The target is the bacterial small ribosomal subunit protein bS6: MRKYEMMVIARPDLDEAGLQALSDKIAELITSNGGTVESQDAWKKQRLAYEIKHLREGFYSVFNFTGEPRTANELNRVLKITDEVVRFLIVRPAE

The starting nanobody, numbered sequentially, is: EVQLVESGGGLVQPGGSLTLSCAASGFTSGFSAMAWYRQAPGKKRELVAAIEYDNSTYYMDSVKGRFTISRDNAKNSVYLQMNSLRAEDTAVYYCARLDNIFGDSASWGQGTLVTVSS

Here is the predicted structure of the unmutated complex.
Amino acid sequence: MRKYEMMVIARPDLDEAGLQALSDKIAELITSNGGTVESQDAWKKQRLAYEIKHLREGFYSVFNFTGEPRTANELNRVLKITDEVVRFLIVRPAE
Amino acid sequence: EVQLVESGGGLVQPGGSLTLSCAASGFTSGFSAMAWYRQAPGKKRELVAAIEYDNSTYYMDSVKGRFTISRDNAKNSVYLQMNSLRAEDTAVYYCARLDNIFGDSASWGQGTLVTVSS
């Protein structure tokens, strides 16, 4: 089991239900692929330093999870094709 | 840690073309984007172009249609094709890995000089 941190920017036009649905999708991807969600920060609207996919802002959250390399690989594969996700970054925090 | 090495800079006439290359090496885990920045003497460093892992791109307004950013993940390399160069494009160009998801913090290479002059 490895510690991972994933930062996510979601579309700014999502409402509360849409953000919760995205959170649930991410949690299911993690748990179905050998991981455990340790924590998730509340979604917070933030401005971007430059335009990404024609957007200058988005909802930001950080997921802390444990899992295996396949956990992170599946998140990476699925979130690249998830329309609600503008940008994401998965890193291994220092241990 | 990431090491970034730029190449391809030089002297070119207005209207000319150059291709900048950046090779990344060293240990890395997780990237949000790779980018090219530039800095002319006495000016602030500015973001020129960025490329996301899914190949989505960003360009500053003054280079749209003239510059193309691309990446080759197998070679851990990123490229900037610069066409129709102008005197105002003269600067030191830096390859960068963005250190956060907002794009306001980066790890930098050493830079490569591009001079556009008659």
């Amino acid at each position: 089991m490895r510690k991972y941190e994933m930062m996510v920017i979601a579309r700014p036009d999502l409402d509360e239900a849409g953000l919760q649905a995205l959170s649930d999708k991410i949690a299911e991807l993690i748990t179905s692929n050998g991981g455990t969600v340790e924590s998730q920060d509340a979604w917070k609207k933030q401005r971007l330093a430059y335009e990404i996919k024609h957007l200058r802002e988005g909802f930001y959250s950080v997921f802390n999870f444990t899992g295996e390399p396949r956990t992170a690989n599946e998140l990476n594969r699925v979130l690249k094709i998830t329309d609600e996700v503008v940008r994401f970054l998965i890193v291994r925090p220092a241990e | 840690e990431v090491q970034l090495v730029e190449s391809g800079g030089g002297l070119v006439q207005p209207g000319g073309s150059l291709t900048l290359s950046c090779a990344a090496s060293g240990f890395t885990s997780g990237f949000s984007a790779m980018a090219w920045y530039r800095q002319a003497p006495g000016k602030k460093r500015e973001l020129v172009a960025a490329i996301e892992y899914d190949n989505s791109t960003y360009y500053m307004d003054s280079v749209k249609g003239r510059f193309t950013i691309s990446r080759d993940n197998a070679k851990n390399s990123v490229y900037l094709q610069m066409n129709s160069l102008r005197a105002e494009d003269t600067a030191v160009y830096y390859c960068a890995r963005l250190d956060n998801i907002f794009g306001d913090s980066a790890s930098w290479g050493q830079g490569t000089l591009v001079t556009v002059s008659s």

All structures and binding outcomes here are computational predictions, and none has been measured.

The first design makes A33→W in the nanobody's CDR1, and the predicted effect is negative. Neither the starting sequence nor this variant docks reliably, so no particular contact explains why the bulky indole fares worse than a methyl.

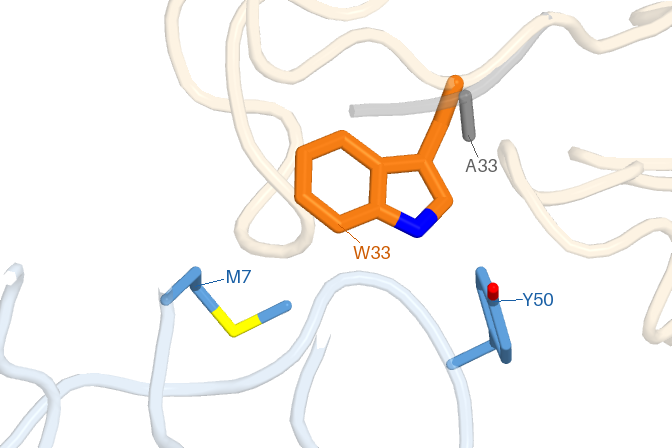
A33→W near target M7 and Y50, with the old side chain overlaid in gray, the new one in orange and target residues in blue. The close-ups each come from a single predicted structure, whose polar contacts are dashed; only those that persist from model to model count as bonds in the text.

D54→Y in CDR2 gives a predicted loss. It exchanges a short acid for an aromatic ring, but the binder's placement stays too uncertain to say whether charge or size matters.

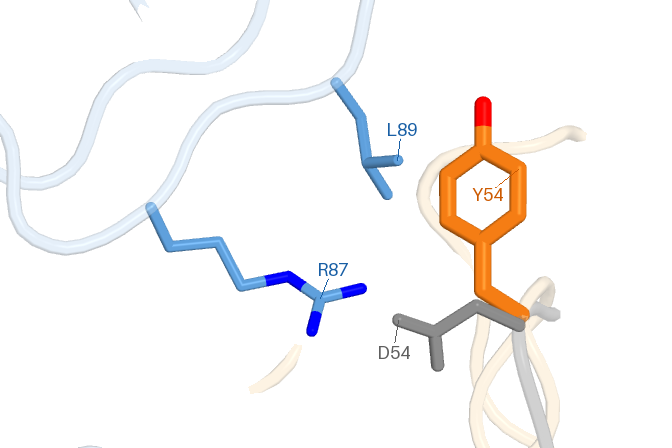
D54→Y with target R87 and L89.

With D54→E/S56→E, the modelled interface deteriorates. CDR2 gains length and negative charge without settling on the target, and the two mutations' effects can't be separated.

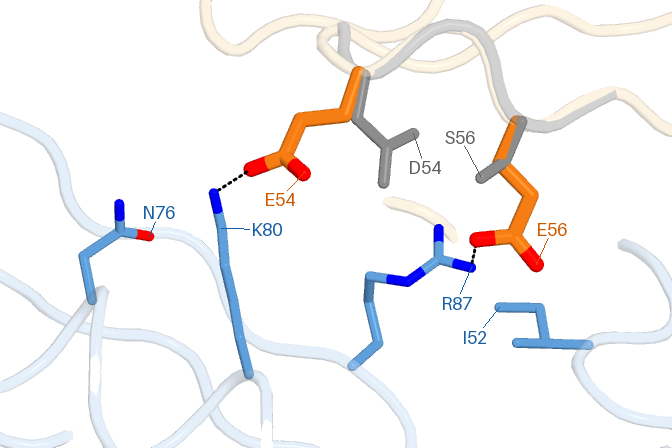
D54→E/S56→E with target I52, N76, K80 and R87.

E52→F, also in CDR2, comes out as a predicted loss. A hydrophobic ring replaces a carboxylate, and again there is no dependable binding geometry to interpret.

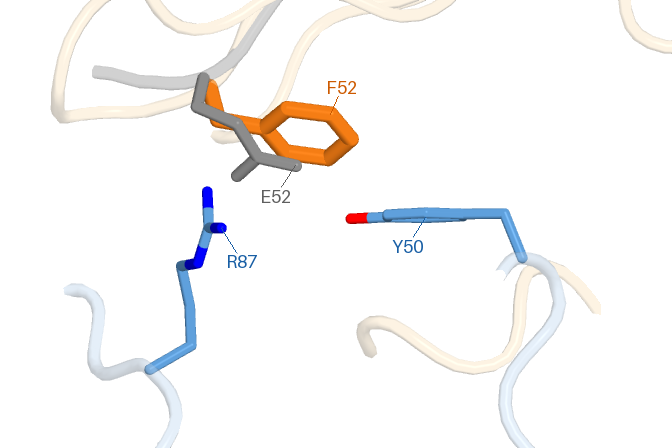
E52→F beside target Y50 and R87.

G103→D in CDR3 is about neutral in the prediction. This variant does adopt a defined pose, with the aspartate lying against target R47, L48 and A49. Those contacts bring no clear advantage, so the starting nanobody remains the parent sequence.

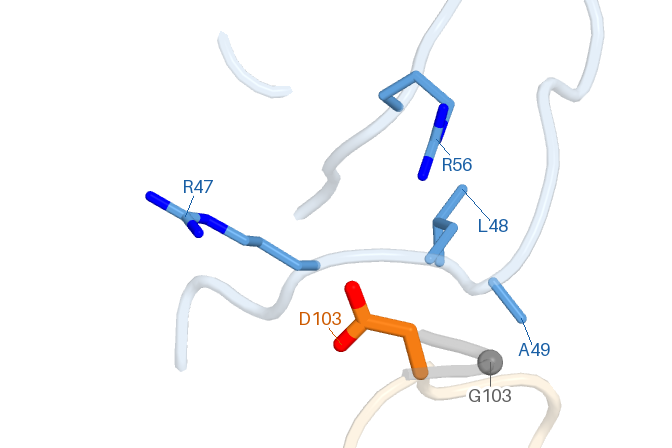
G103→D with target R47, L48, A49 and R56.

For A33→Q/F102→W, the predicted effect is negative. The pair puts a polar amide in CDR1 and a larger aromatic in CDR3. With the docking unresolved, I can't assign the loss to either.

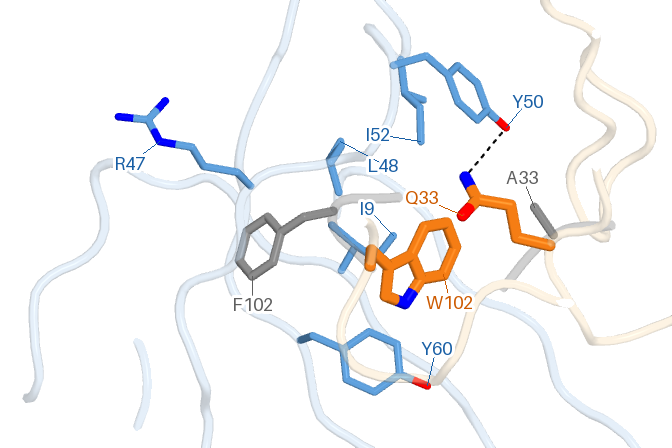
A33→Q/F102→W among target I9, R47, L48, Y50, I52 and Y60.

Y58→S/G103→K produces a predicted loss. CDR2 gives up a ring while CDR3 trades a flexible glycine for a long cation, but the model offers no trustworthy contacts to explain the result.

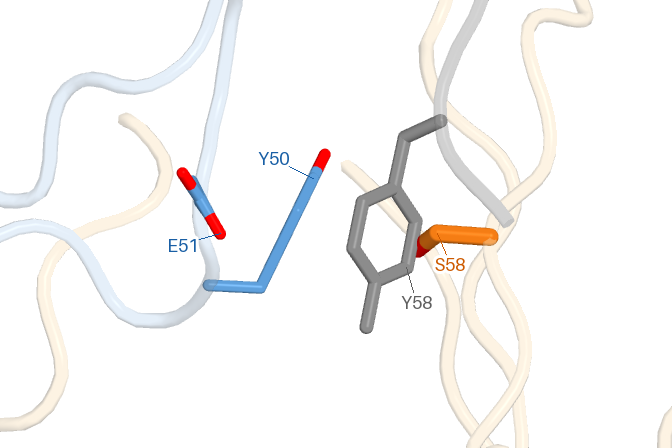
Y58→S near target Y50 and E51.

With A33→V, the modelled interface improves greatly. The previously uncertain complex now has a defined arrangement, in which binder V33 rests against target Y50. A small, branched hydrophobe plausibly reaches that ring better than alanine without needing the room that tryptophan does. Glutamine's poor showing is compatible with this, though it came with a second mutation. V33 enters the parent sequence.

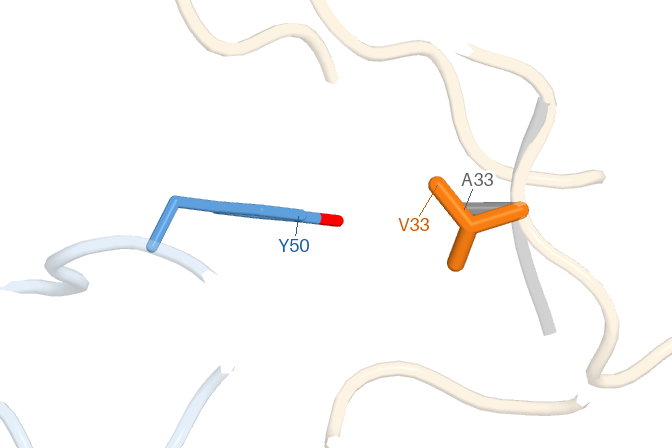
A33→V next to target Y50.

E52→D brings a large predicted loss. In the parent sequence, binder E52 hydrogen-bonds to target Y50 and forms a salt bridge with target R87. With aspartate, the binder can no longer be placed reliably. The charge is unchanged and the side chain is just one methylene shorter, which suggests that reach matters.

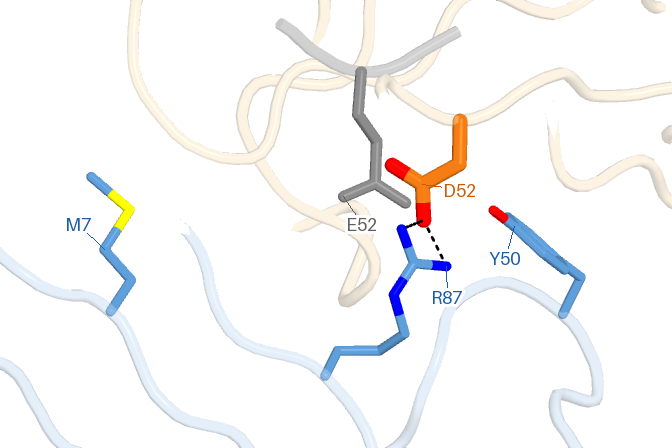
E52→D with target M7, Y50 and R87.

G30→R/S56→Q yields a predicted gain. Binder G30 only grazes target L89 and V91, whereas R30 lies against V91 and hydrogen-bonds to the backbone of target R92. Arginine suits such a spot, offering an aliphatic stem for packing and a tip that donates hydrogen bonds.

In CDR2, S56's hydrogen bond to target R87 gives way to packing by Q56, and elsewhere binder F27 loses contact with target A94. The arginine is a tempting explanation, but neither mutation is tested alone. Both are carried forward.

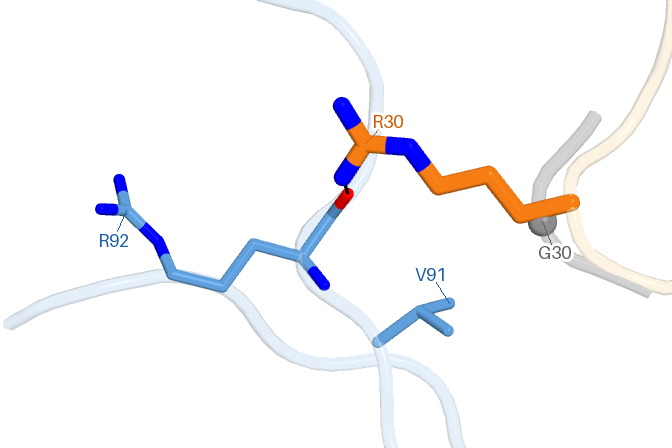
G30→R beside target V91 and R92.

After E52→L, the modelled interface deteriorates sharply. Leucine can supply neither the hydrogen bond to target Y50 nor the salt bridge to target R87, and the docking becomes uncertain. Roughly similar bulk is apparently no substitute for the carboxylate.

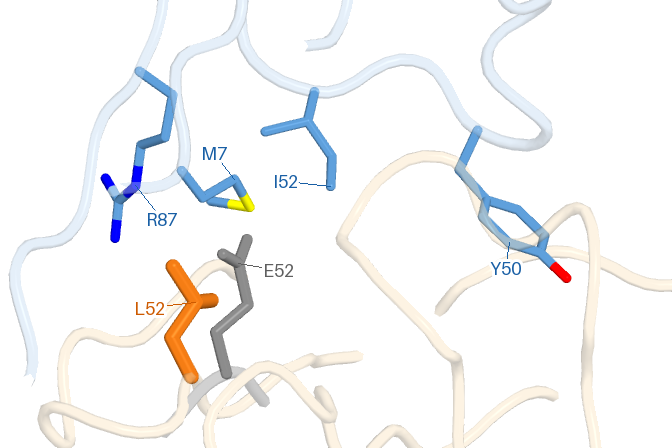
E52→L with target M7, Y50, I52 and R87.

The predicted effect of E52→Y is strongly negative. Glutamate's links to target Y50 and R87 again give way to an unresolved complex. Tyrosine can hydrogen-bond, but it is neutral and holds its hydroxyl on a long, rigid ring, so it probably can't serve both partners.

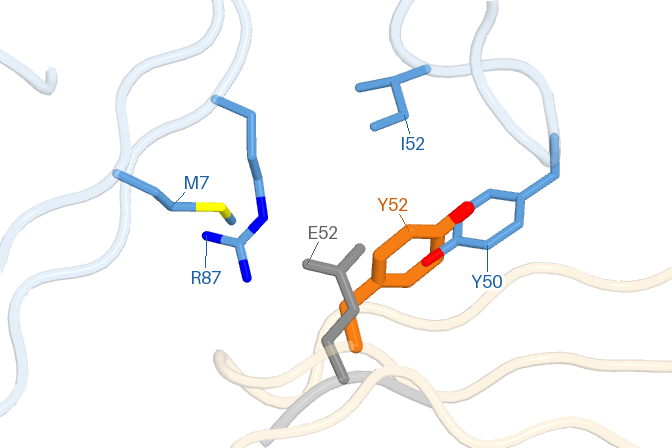
E52→Y overlaid on the parent pose, with target M7, Y50, I52 and R87.

F31→W in CDR1 results in a predicted loss. Binder F31 sits on a strand surface formed by target E5, M6, M7, V62, L89 and V91. Tryptophan keeps most of this and adds a hydrogen bond to E5, but it loses V62, and binder F102 comes away from target R47. The larger ring may fit this mostly hydrophobic patch less well, at a cost the new hydrogen bond doesn't repay.

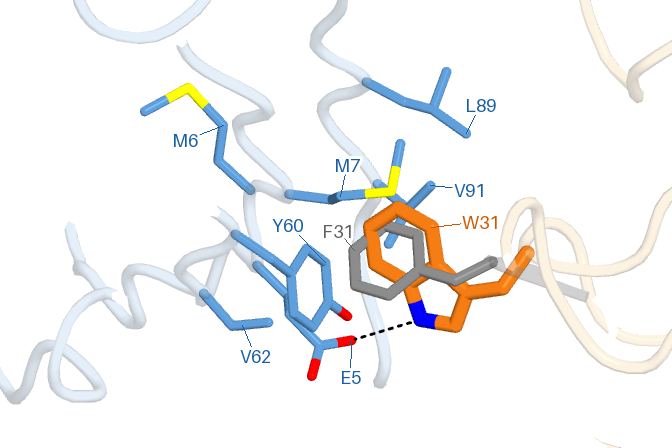
F31→W among target E5, M6, M7, Y60, V62, L89 and V91.

E52→D, now made in the parent sequence carrying R30 and Q56, gives a large predicted loss. This time there is a pose to inspect: D52 keeps the salt bridge to target R87 but lacks the hydrogen bond to target Y50. Binder F31 also loses target M6 and V62, while target L89 gains a contact with binder Y53 and loses one with binder D54. My reading is that the shorter acid reaches the arginine only at the expense of the surrounding fit.

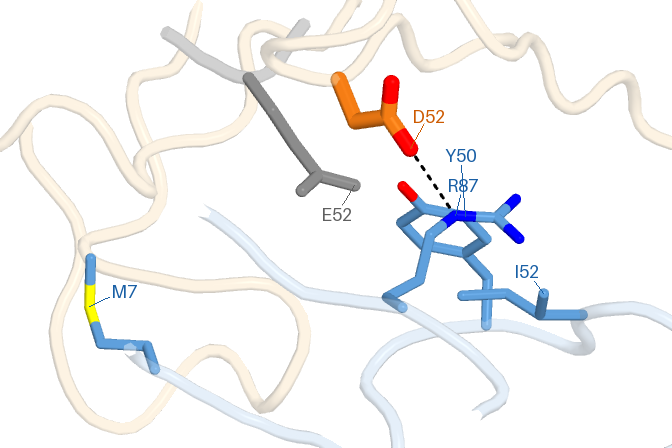
E52→D with target M7, Y50, I52 and R87.

I101→P in CDR3 has a positive predicted effect. The isoleucine contacts target I9, L48, Y50 and I52. Proline keeps I9 and Y50, gives up the other two and picks up target M7, while binder N100 now meets target Y60. The backbone hydrogen bond with target A49 survives, and since proline has no amide hydrogen, it must be the acceptor. Its ring may hold the loop in a shape that suits this surface. P101 joins the parent sequence.

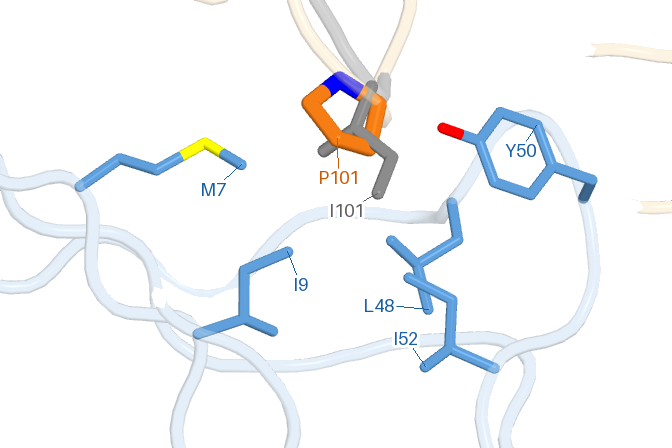
I101→P with target M7, I9, L48, Y50 and I52.

With A50→G/F102→Y, the modelled interface deteriorates badly. Binder A50 touches target Y50, while glycine, lacking the methyl, makes no lasting contact. Binder F102 nestles among target I9, Q46, R47, L48, G58 and Y60, but tyrosine retains only Q46 and Y60. New contacts from binder R30 to target P93 and A94 don't compensate. The hydroxyl may be hard to accommodate, the glycine may leave a gap, or both. Neither mutation is kept.

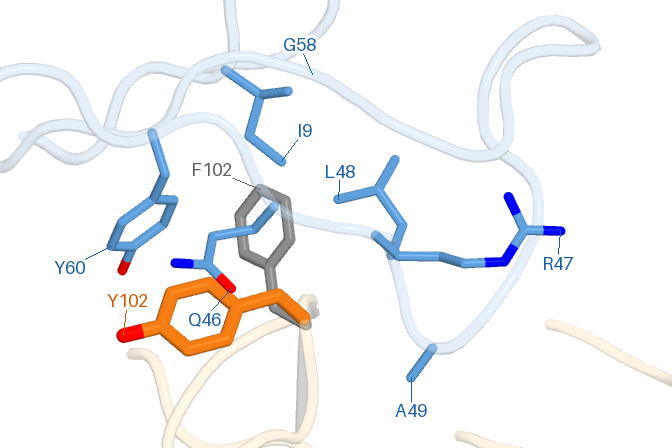
F102→Y among target I9, Q46, R47, L48, A49, G58 and Y60.

The best design overall carries G30→R/A33→V/S56→Q/I101→P, with a confidently modelled interface and a large predicted gain over the start. Its sequence is: EVQLVESGGGLVQPGGSLTLSCAASGFTSRFSVMAWYRQAPGKKRELVAAIEYDNQTYYMDSVKGRFTISRDNAKNSVYLQMNSLRAEDTAVYYCARLDNPFGDSASWGQGTLVTVSS

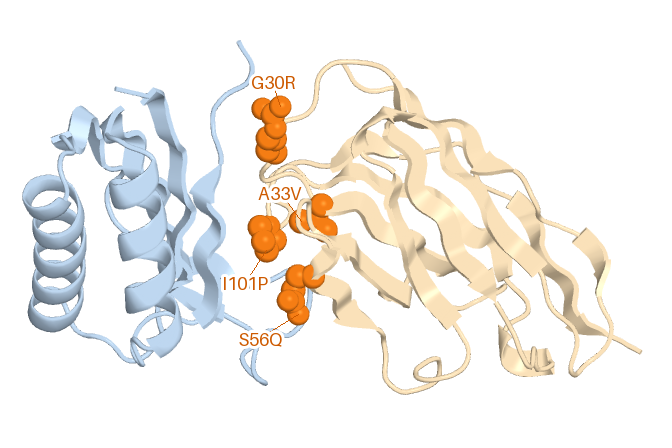
The whole final complex, with bS6 in pale blue, the nanobody in pale orange and side chains that differ from the start as orange spheres.

The predictions favor a binder that surrounds target Y50, here with binder V33, L47, A50, Y58 and P101. A compact hydrophobe at 33 gives the clearest single gain, and proline is preferred to isoleucine at 101. Binder position 52 wants glutamate, which has the charge and length to engage target Y50 and R87 together. Beside it, binder D54 also forms a salt bridge with R87.

Phenylalanines at binder 31 and 102 cover the target patches around M7, V62 and L89 and around I9, L48 and Y60, respectively. Binder R30 and Q56 are favored as a pair. On these predictions, avoid shortening or neutralizing E52, placing tryptophan at 31 or 33, and combining glycine at 50 with tyrosine at 102.